# A nanobody against an Enterococcus FeS cluster biogenesis domain-containing protein

Target sequence, possibly one domain of the protein: MKITVDEAAKEKISAHLGAGKLLLLTFEDGVGAYSQHAMIHMQTQFSINIISSEMERTDYDEKIPSEIGDFWIKGYSKEDLQEEIRIKFNPRLSTFSLSGEGGMIDDNMGFIDFTKN

Starting nanobody: QVQLVESGGGSVQAGGSLRLSCAASGSTSSILIMGWFRQAPGKEREGVAALTVSTGTTYYANSVKGRFTVSLDNAKNTVYLQMNSLKPEDTALYYCAALAESEDEDDPGVMYMYWGQGTQVTVSA

The two are predicted to dock like this:
Amino acid sequence: MKITVDEAAKEKISAHLGAGKLLLLTFEDGVGAYSQHAMIHMQTQFSINIISSEMERTDYDEKIPSEIGDFWIKGYSKEDLQEEIRIKFNPRLSTFSLSGEGGMIDDNMGFIDFTKN
Amino acid sequence: QVQLVESGGGSVQAGGSLRLSCAASGSTSSILIMGWFRQAPGKEREGVAALTVSTGTTYYANSVKGRFTVSLDNAKNTVYLQMNSLKPEDTALYYCAALAESEDEDDPGVMYMYWGQGTQVTVSA
């Protein structure tokens, strides 16, 4: 599996990265420390999360490579993903989207930074 | 910035009730979701209940459905968790949480999770 990240998305995400930070691709099923089922009402199925490397992530046991680093995932969420997935940012809507070779997966991804505040 | 202050925790016997409160202050107009997480000793933090601010729609973990009720007083920016029919398994540190949009005009599309300090709930058999 691999993730490609368009230039606009790369700029947005990389601004929140740094030493001691990790990327997650979170399936919003309410399982684990970083998922909320309430995201479904915002029509979000997946979120990009920024966490600190010391934060607990027991459920995030697999990773997918990208040009901006590995995205850690809950391994069972692979069933809702595809082999070649793409993250894009729409500047007009200020929203992220996730697509694969089979088409659109999520056109309203969350982007949540858990390391500020 | 959003600040959250929980109150209402305590000790109760099984079958009892408690009501938790969480007052939000600061940039409260940016809050999209408010809710409650809990962390029992030796376990990871888990979501308990949440609501969307715009619609009032609520969500509950299966383990608390029918026993717990989350509600919001928008005028006070305060979320409540009414906990009924408490069980020893509900013993945990309960955290208020808020998901809010960034107010930075140069960083649209990012959200931040804000946490309270937690309030202890102990349910004895």

The site had two main parts. Binder CDR3 paired its backbone with a target strand at Phe111 and Asp113 and reached the helix bearing Lys12 and His16, while CDR1 and CDR2 lay against the target's His37 to Met42 segment. Numbering is sequential along each chain and follows no antibody scheme.

All structures and binding changes here were computed, and none was measured. Each candidate was built on the current lead and replaced it only if predicted to bind better.

## The CDR3 strand and CDR2

The first candidate combined p.Thr52Ser in CDR2 with p.Met111Leu in CDR3, and it reduced predicted binding. Leucine kept the backbone hydrogen bonds and the packing against target Ile112 but lost target Gly110. Serine gave up threonine's faint contacts with target Ala38 and His41.

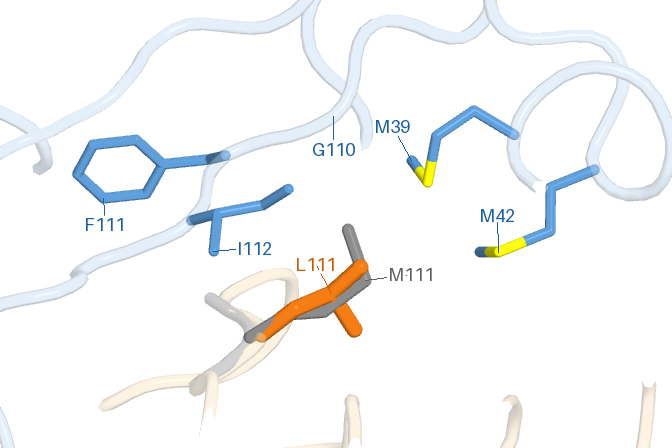
The p.Met111Leu substitution, old side chain gray and new orange, with target residues including Gly110, Phe111 and Ile112 in blue. Only one of the repeated predictions is pictured each time, with dashes for its possible hydrogen bonds; the text follows the consensus of the predictions, so the two can differ.

The predicted outcome of p.Met111Leu alone was also a loss. The contact with target Gly110 again disappeared, suggesting that in this pose branched leucine could not match methionine's reach.

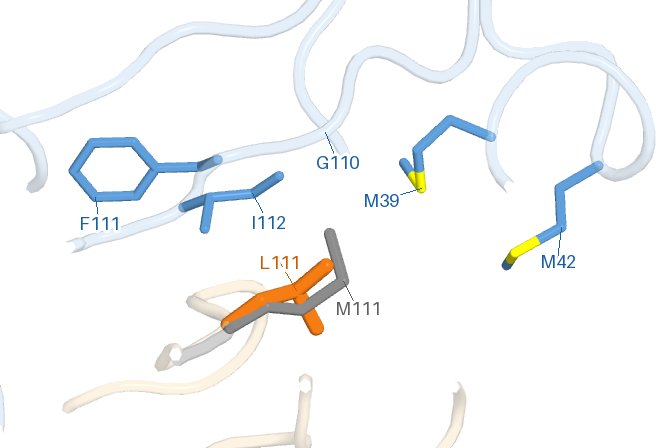
The p.Met111Leu substitution beside target Met39, Met42 and Gly110 to Ile112.

With p.Thr52Ser alone, the binder was expected to bind about as tightly. Serine still grazed target His41, so threonine's extra methyl apparently contributed little here.

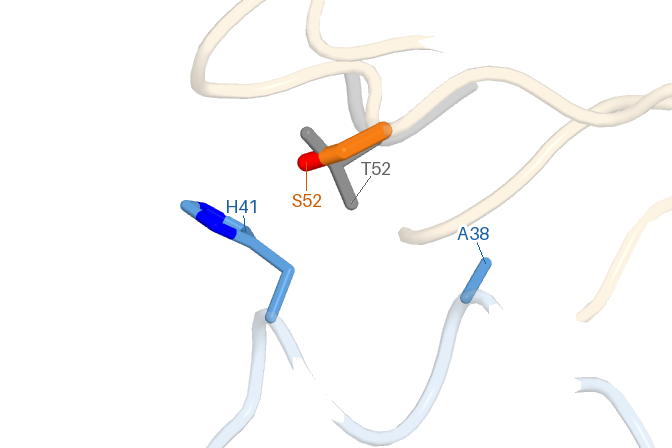
The p.Thr52Ser substitution beside target Ala38 and His41.

Pairing p.Thr52Ser with p.Met113Ala in CDR3 did essentially nothing to predicted binding, and the starting design remained the current lead. Alanine still touched target Phe114 and added a backbone hydrogen bond to target Asn117, perhaps offsetting packing lost elsewhere on target Met42 and Ala38.

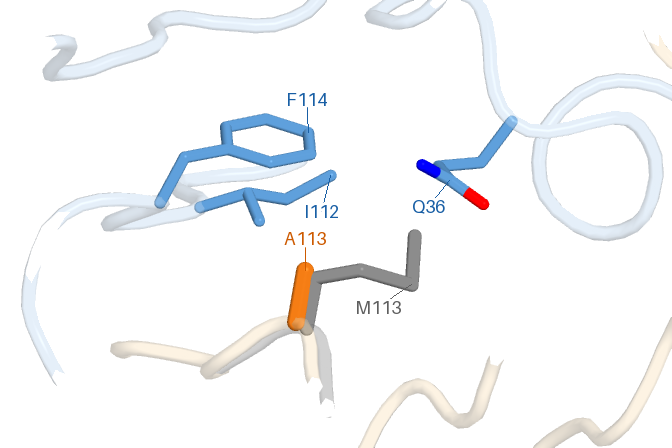
The p.Met113Ala substitution with target Gln36, Ile112 and Phe114.

The computed outcome of p.Ala50Phe in CDR2 together with p.Met111Leu was an improvement, and both were carried forward. Where alanine had only brushed target Ala38, the larger ring rested on target Gln36. The pose shifted, bringing binder Leu111 against target His37 and framework Phe37 against target Ala33 and Met55. Since leucine alone had been unfavorable, phenylalanine probably drove the gain, though the two may have cooperated.

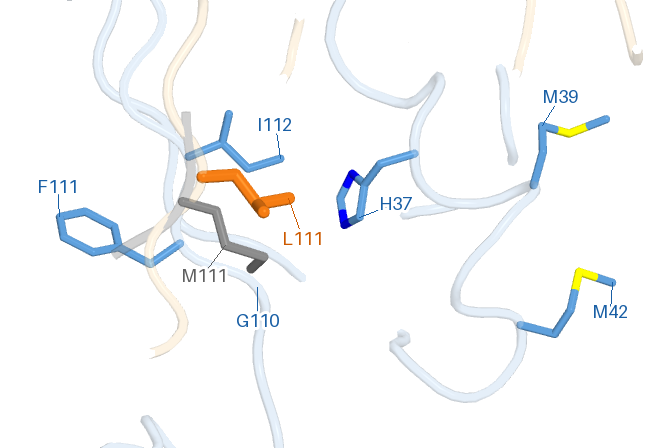
The p.Met111Leu substitution among target residues including His37, Phe111 and Ile112.

## CDR3 near the Lys12 helix, and CDR1

With p.Val110Ser in CDR3, the binder was expected to bind more tightly, and this became the current lead. Serine kept valine's contact with target Phe111 and added a hydrogen bond to target Lys12, which also regained its bond to the backbone of binder Pro108. A hydroxyl plausibly suited that charged neighbor better than a methyl did.

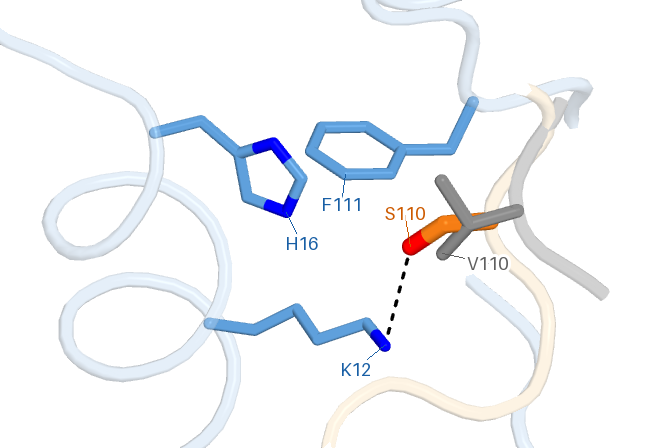
The p.Val110Ser substitution with target Lys12, His16 and Phe111.

Combining p.Ile33Leu in CDR1 with p.Pro108Leu in CDR3 lowered predicted binding. Isoleucine had touched target Gln36, Met39 and Ile40, whereas leucine, in a shifted pose, reached only Ile40. Binder position 108 kept its bond to target Lys12 but lost target Ser94. Either change in shape could have been responsible.

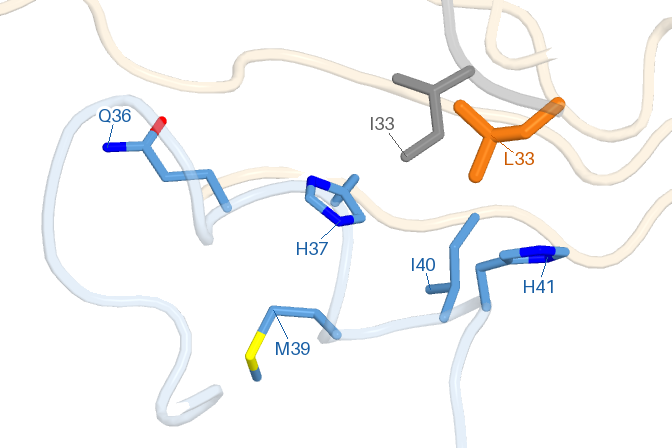
The p.Ile33Leu substitution near target residues including Gln36, Met39 and Ile40.

The modelled result of p.Leu111Arg was a large loss. The backbone pairing survived, but packing against target Ile112 vanished and the pose shifted, drawing CDR1 off target Ile40. A charged side chain was probably ill suited to this largely nonpolar patch.

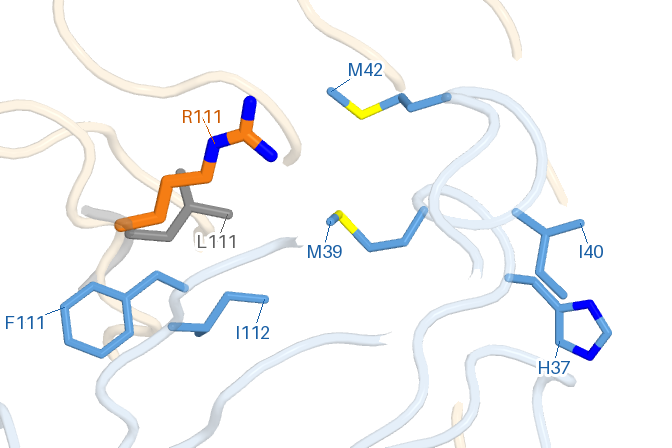
The p.Leu111Arg substitution among target residues including Met39, Ile40 and Ile112.

## CDR2 and the Met39 surface

With p.Thr52Ser and the CDR3 substitution p.Glu101Pro, tighter binding was expected, and both joined the current lead. Serine kept threonine's packing on target Met39 and hydrogen-bonded to that residue's backbone, as binder Thr55 now did too. Binder position 101 had no stable contact before or after, though proline may have stiffened the loop. Serine had been neutral in the earlier pose, so the credit could not be assigned to either substitution.

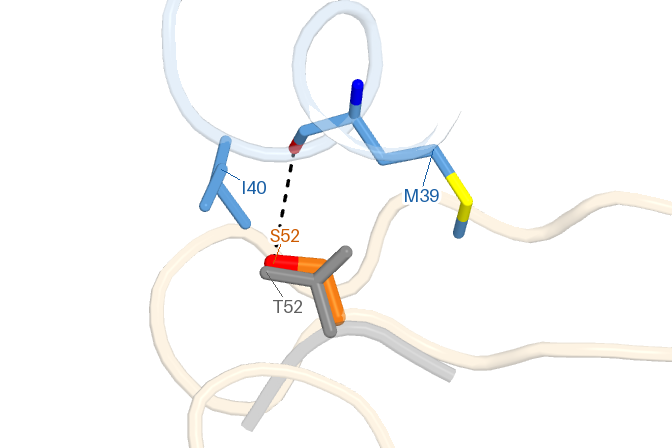
The p.Thr52Ser substitution beside target Met39 and Ile40.

The CDR2 pair p.Ser52Glu and p.Tyr59Phe sharply reduced predicted binding. Glutamate lost serine's hold on target Met39. Tyrosine had covered target Gly32, Ala33 and Met39, while phenylalanine merely skimmed target Gly30. The longer, charged side chain, the missing ring hydroxyl, or both may have disrupted this close fit.

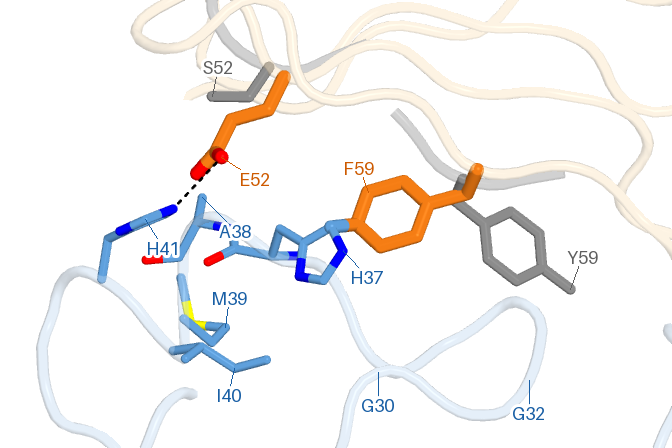
The p.Ser52Glu and p.Tyr59Phe substitutions with target residues including Gly30, Gly32 and Met39.

## Polar and aromatic contacts across the loops

For p.Asp107Tyr with p.Gly109His, both in CDR3, the computed outcome was a large loss. Aspartate had formed a salt bridge with target Lys12 and a hydrogen bond with target His16, and tyrosine made no lasting contact. The binder adopted a different pose, with position 109 grazing target Ala33 instead of Ser94 and Phe111. Lost charge and added bulk were both plausible causes.

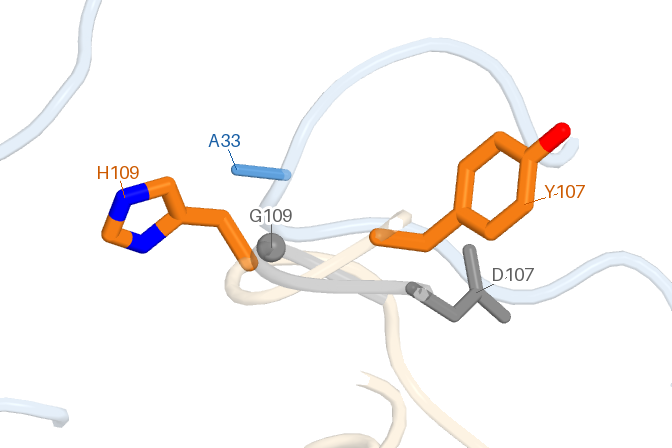
The p.Asp107Tyr and p.Gly109His substitutions near target Ala33, with the old binder laid onto the new pose.

With p.Phe50Leu, binding was expected to be about as tight, and the current lead kept phenylalanine. Both side chains lay against target Ala33 and Met39, suggesting that nonpolar bulk mattered more than aromaticity.

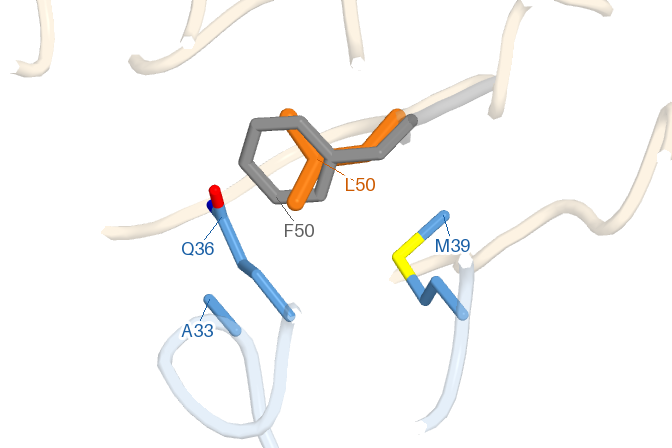
The p.Phe50Leu substitution with target Ala33, Gln36 and Met39.

Joining p.Ile33Leu to p.Tyr112Asn in CDR3 weakened predicted binding. This time leucine preserved isoleucine's contacts. Asparagine kept target Lys116 but lost the ring's packing on target His16, and binder Ser110 lost its bond to target Lys12. That pointed toward the tyrosine replacement without isolating it.

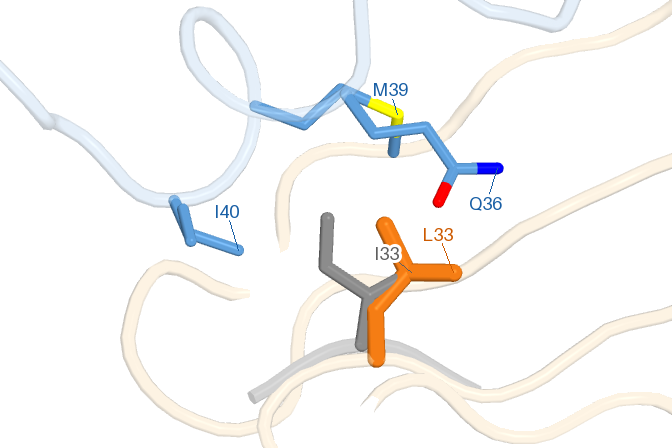
The p.Ile33Leu substitution against target Gln36, Met39 and Ile40.

The predicted effect of p.Tyr112Leu with p.Tyr114Ser, also in CDR3, was a large loss. Leucine likewise held target Lys116 but not His16, while binder position 114 stayed in marginal contact with target Asn117. The pose shifted and CDR1 left target Ile40, so the rings may have helped orient the binder.

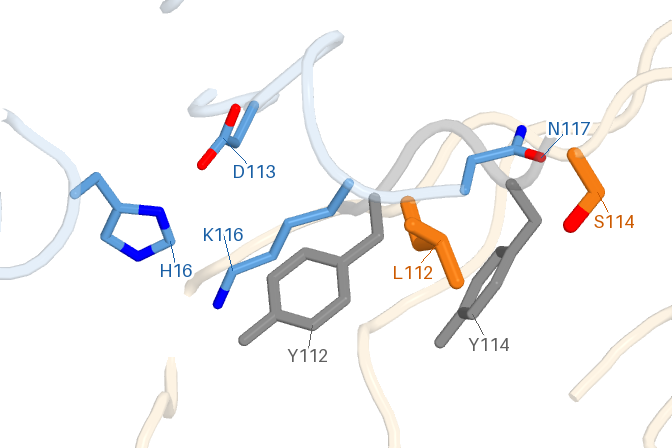
The p.Tyr112Leu and p.Tyr114Ser substitutions with target His16, Asp113, Lys116 and Asn117.

With p.Phe50Tyr and p.Tyr59Asn, the binder was expected to bind less tightly. The new tyrosine kept phenylalanine's contacts. Asparagine retained target Met39 and bonded to the backbone of target Gly30, but no longer covered Gly32 and Ala33. The new bond may not have repaid the lost ring packing.

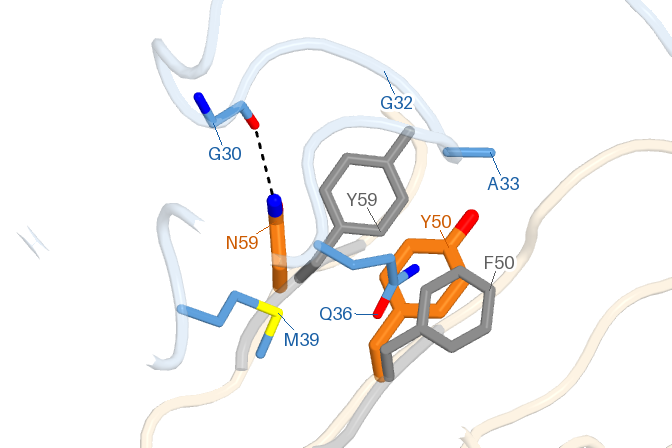
The p.Phe50Tyr and p.Tyr59Asn substitutions with target Gly30, Gly32, Ala33, Gln36 and Met39.

## The base of CDR3

Together, p.Leu99Asp and p.Met113Ile greatly reduced predicted binding. Leucine had rested on target Ile112, while methionine had packed against target Phe114 and paired its backbone with target Asp113. No reliable pose emerged, so the new contacts were unknown, although a carboxylate beside a nonpolar side chain could be costly.

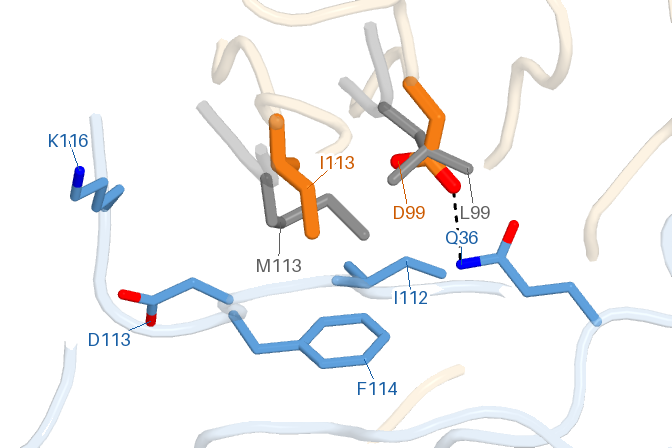
The p.Leu99Asp and p.Met113Ile substitutions with target residues including Ile112, Asp113 and Phe114.

The modelled outcome of p.Tyr59Thr with p.Leu99Ala was a large loss, again without a trustworthy pose. The smaller side chains presumably gave up packing, at target Gly32, Ala33 and Met39 in one case and target Ile112 in the other, but their effects could not be separated.

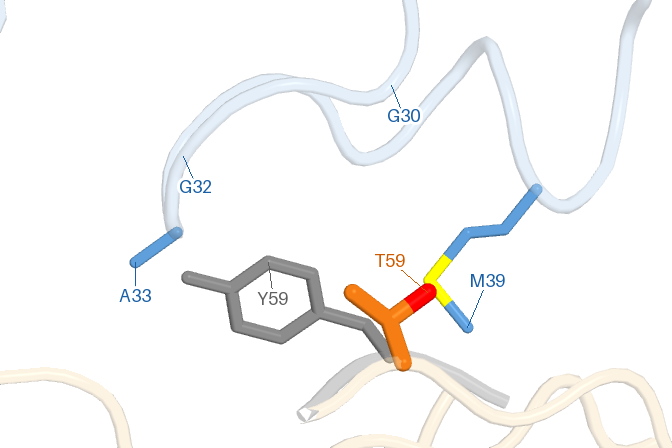
The p.Tyr59Thr substitution near target Gly30, Gly32, Ala33 and Met39, with the variant laid onto the earlier design's pose.

## The whole interface

The best design carried p.Ala50Phe, p.Thr52Ser, p.Glu101Pro, p.Val110Ser and p.Met111Leu. It was predicted to bind far better than the start, with a confidently modelled interface.

Final nanobody: QVQLVESGGGSVQAGGSLRLSCAASGSTSSILIMGWFRQAPGKEREGVAFLSVSTGTTYYANSVKGRFTVSLDNAKNTVYLQMNSLKPEDTALYYCAALAPSEDEDDPGSLYMYWGQGTQVTVSA

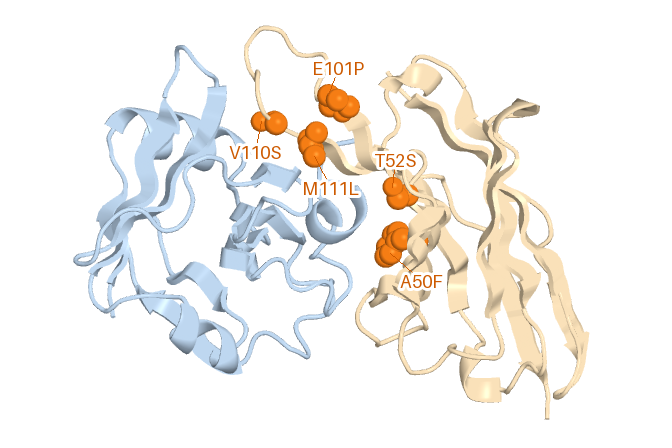
The final complex, target pale blue and binder pale orange, with side chains that differ from the start as orange spheres.

The predictions favored a CDR3 that paired its backbone with the target's Phe111 to Asp113 strand and covered target Ile112 with nonpolar side chains at binder positions 99 and 111. Toward target Lys12 and His16, they favored an aspartate at binder position 107, a small hydroxyl side chain at 110 and a tyrosine at 112. Around target Ala33, Met39 and Ile40, they favored nonpolar bulk at binder position 50, alongside binder Ile33, Ser52 and Tyr59.

The clearest thing to avoid was arginine at binder position 111. The predictions also disfavored acidic residues at binder positions 52 and 99, smaller side chains at 59, 99 and 112, and bulky rings at 107 and 109, although those warnings all came from paired substitutions.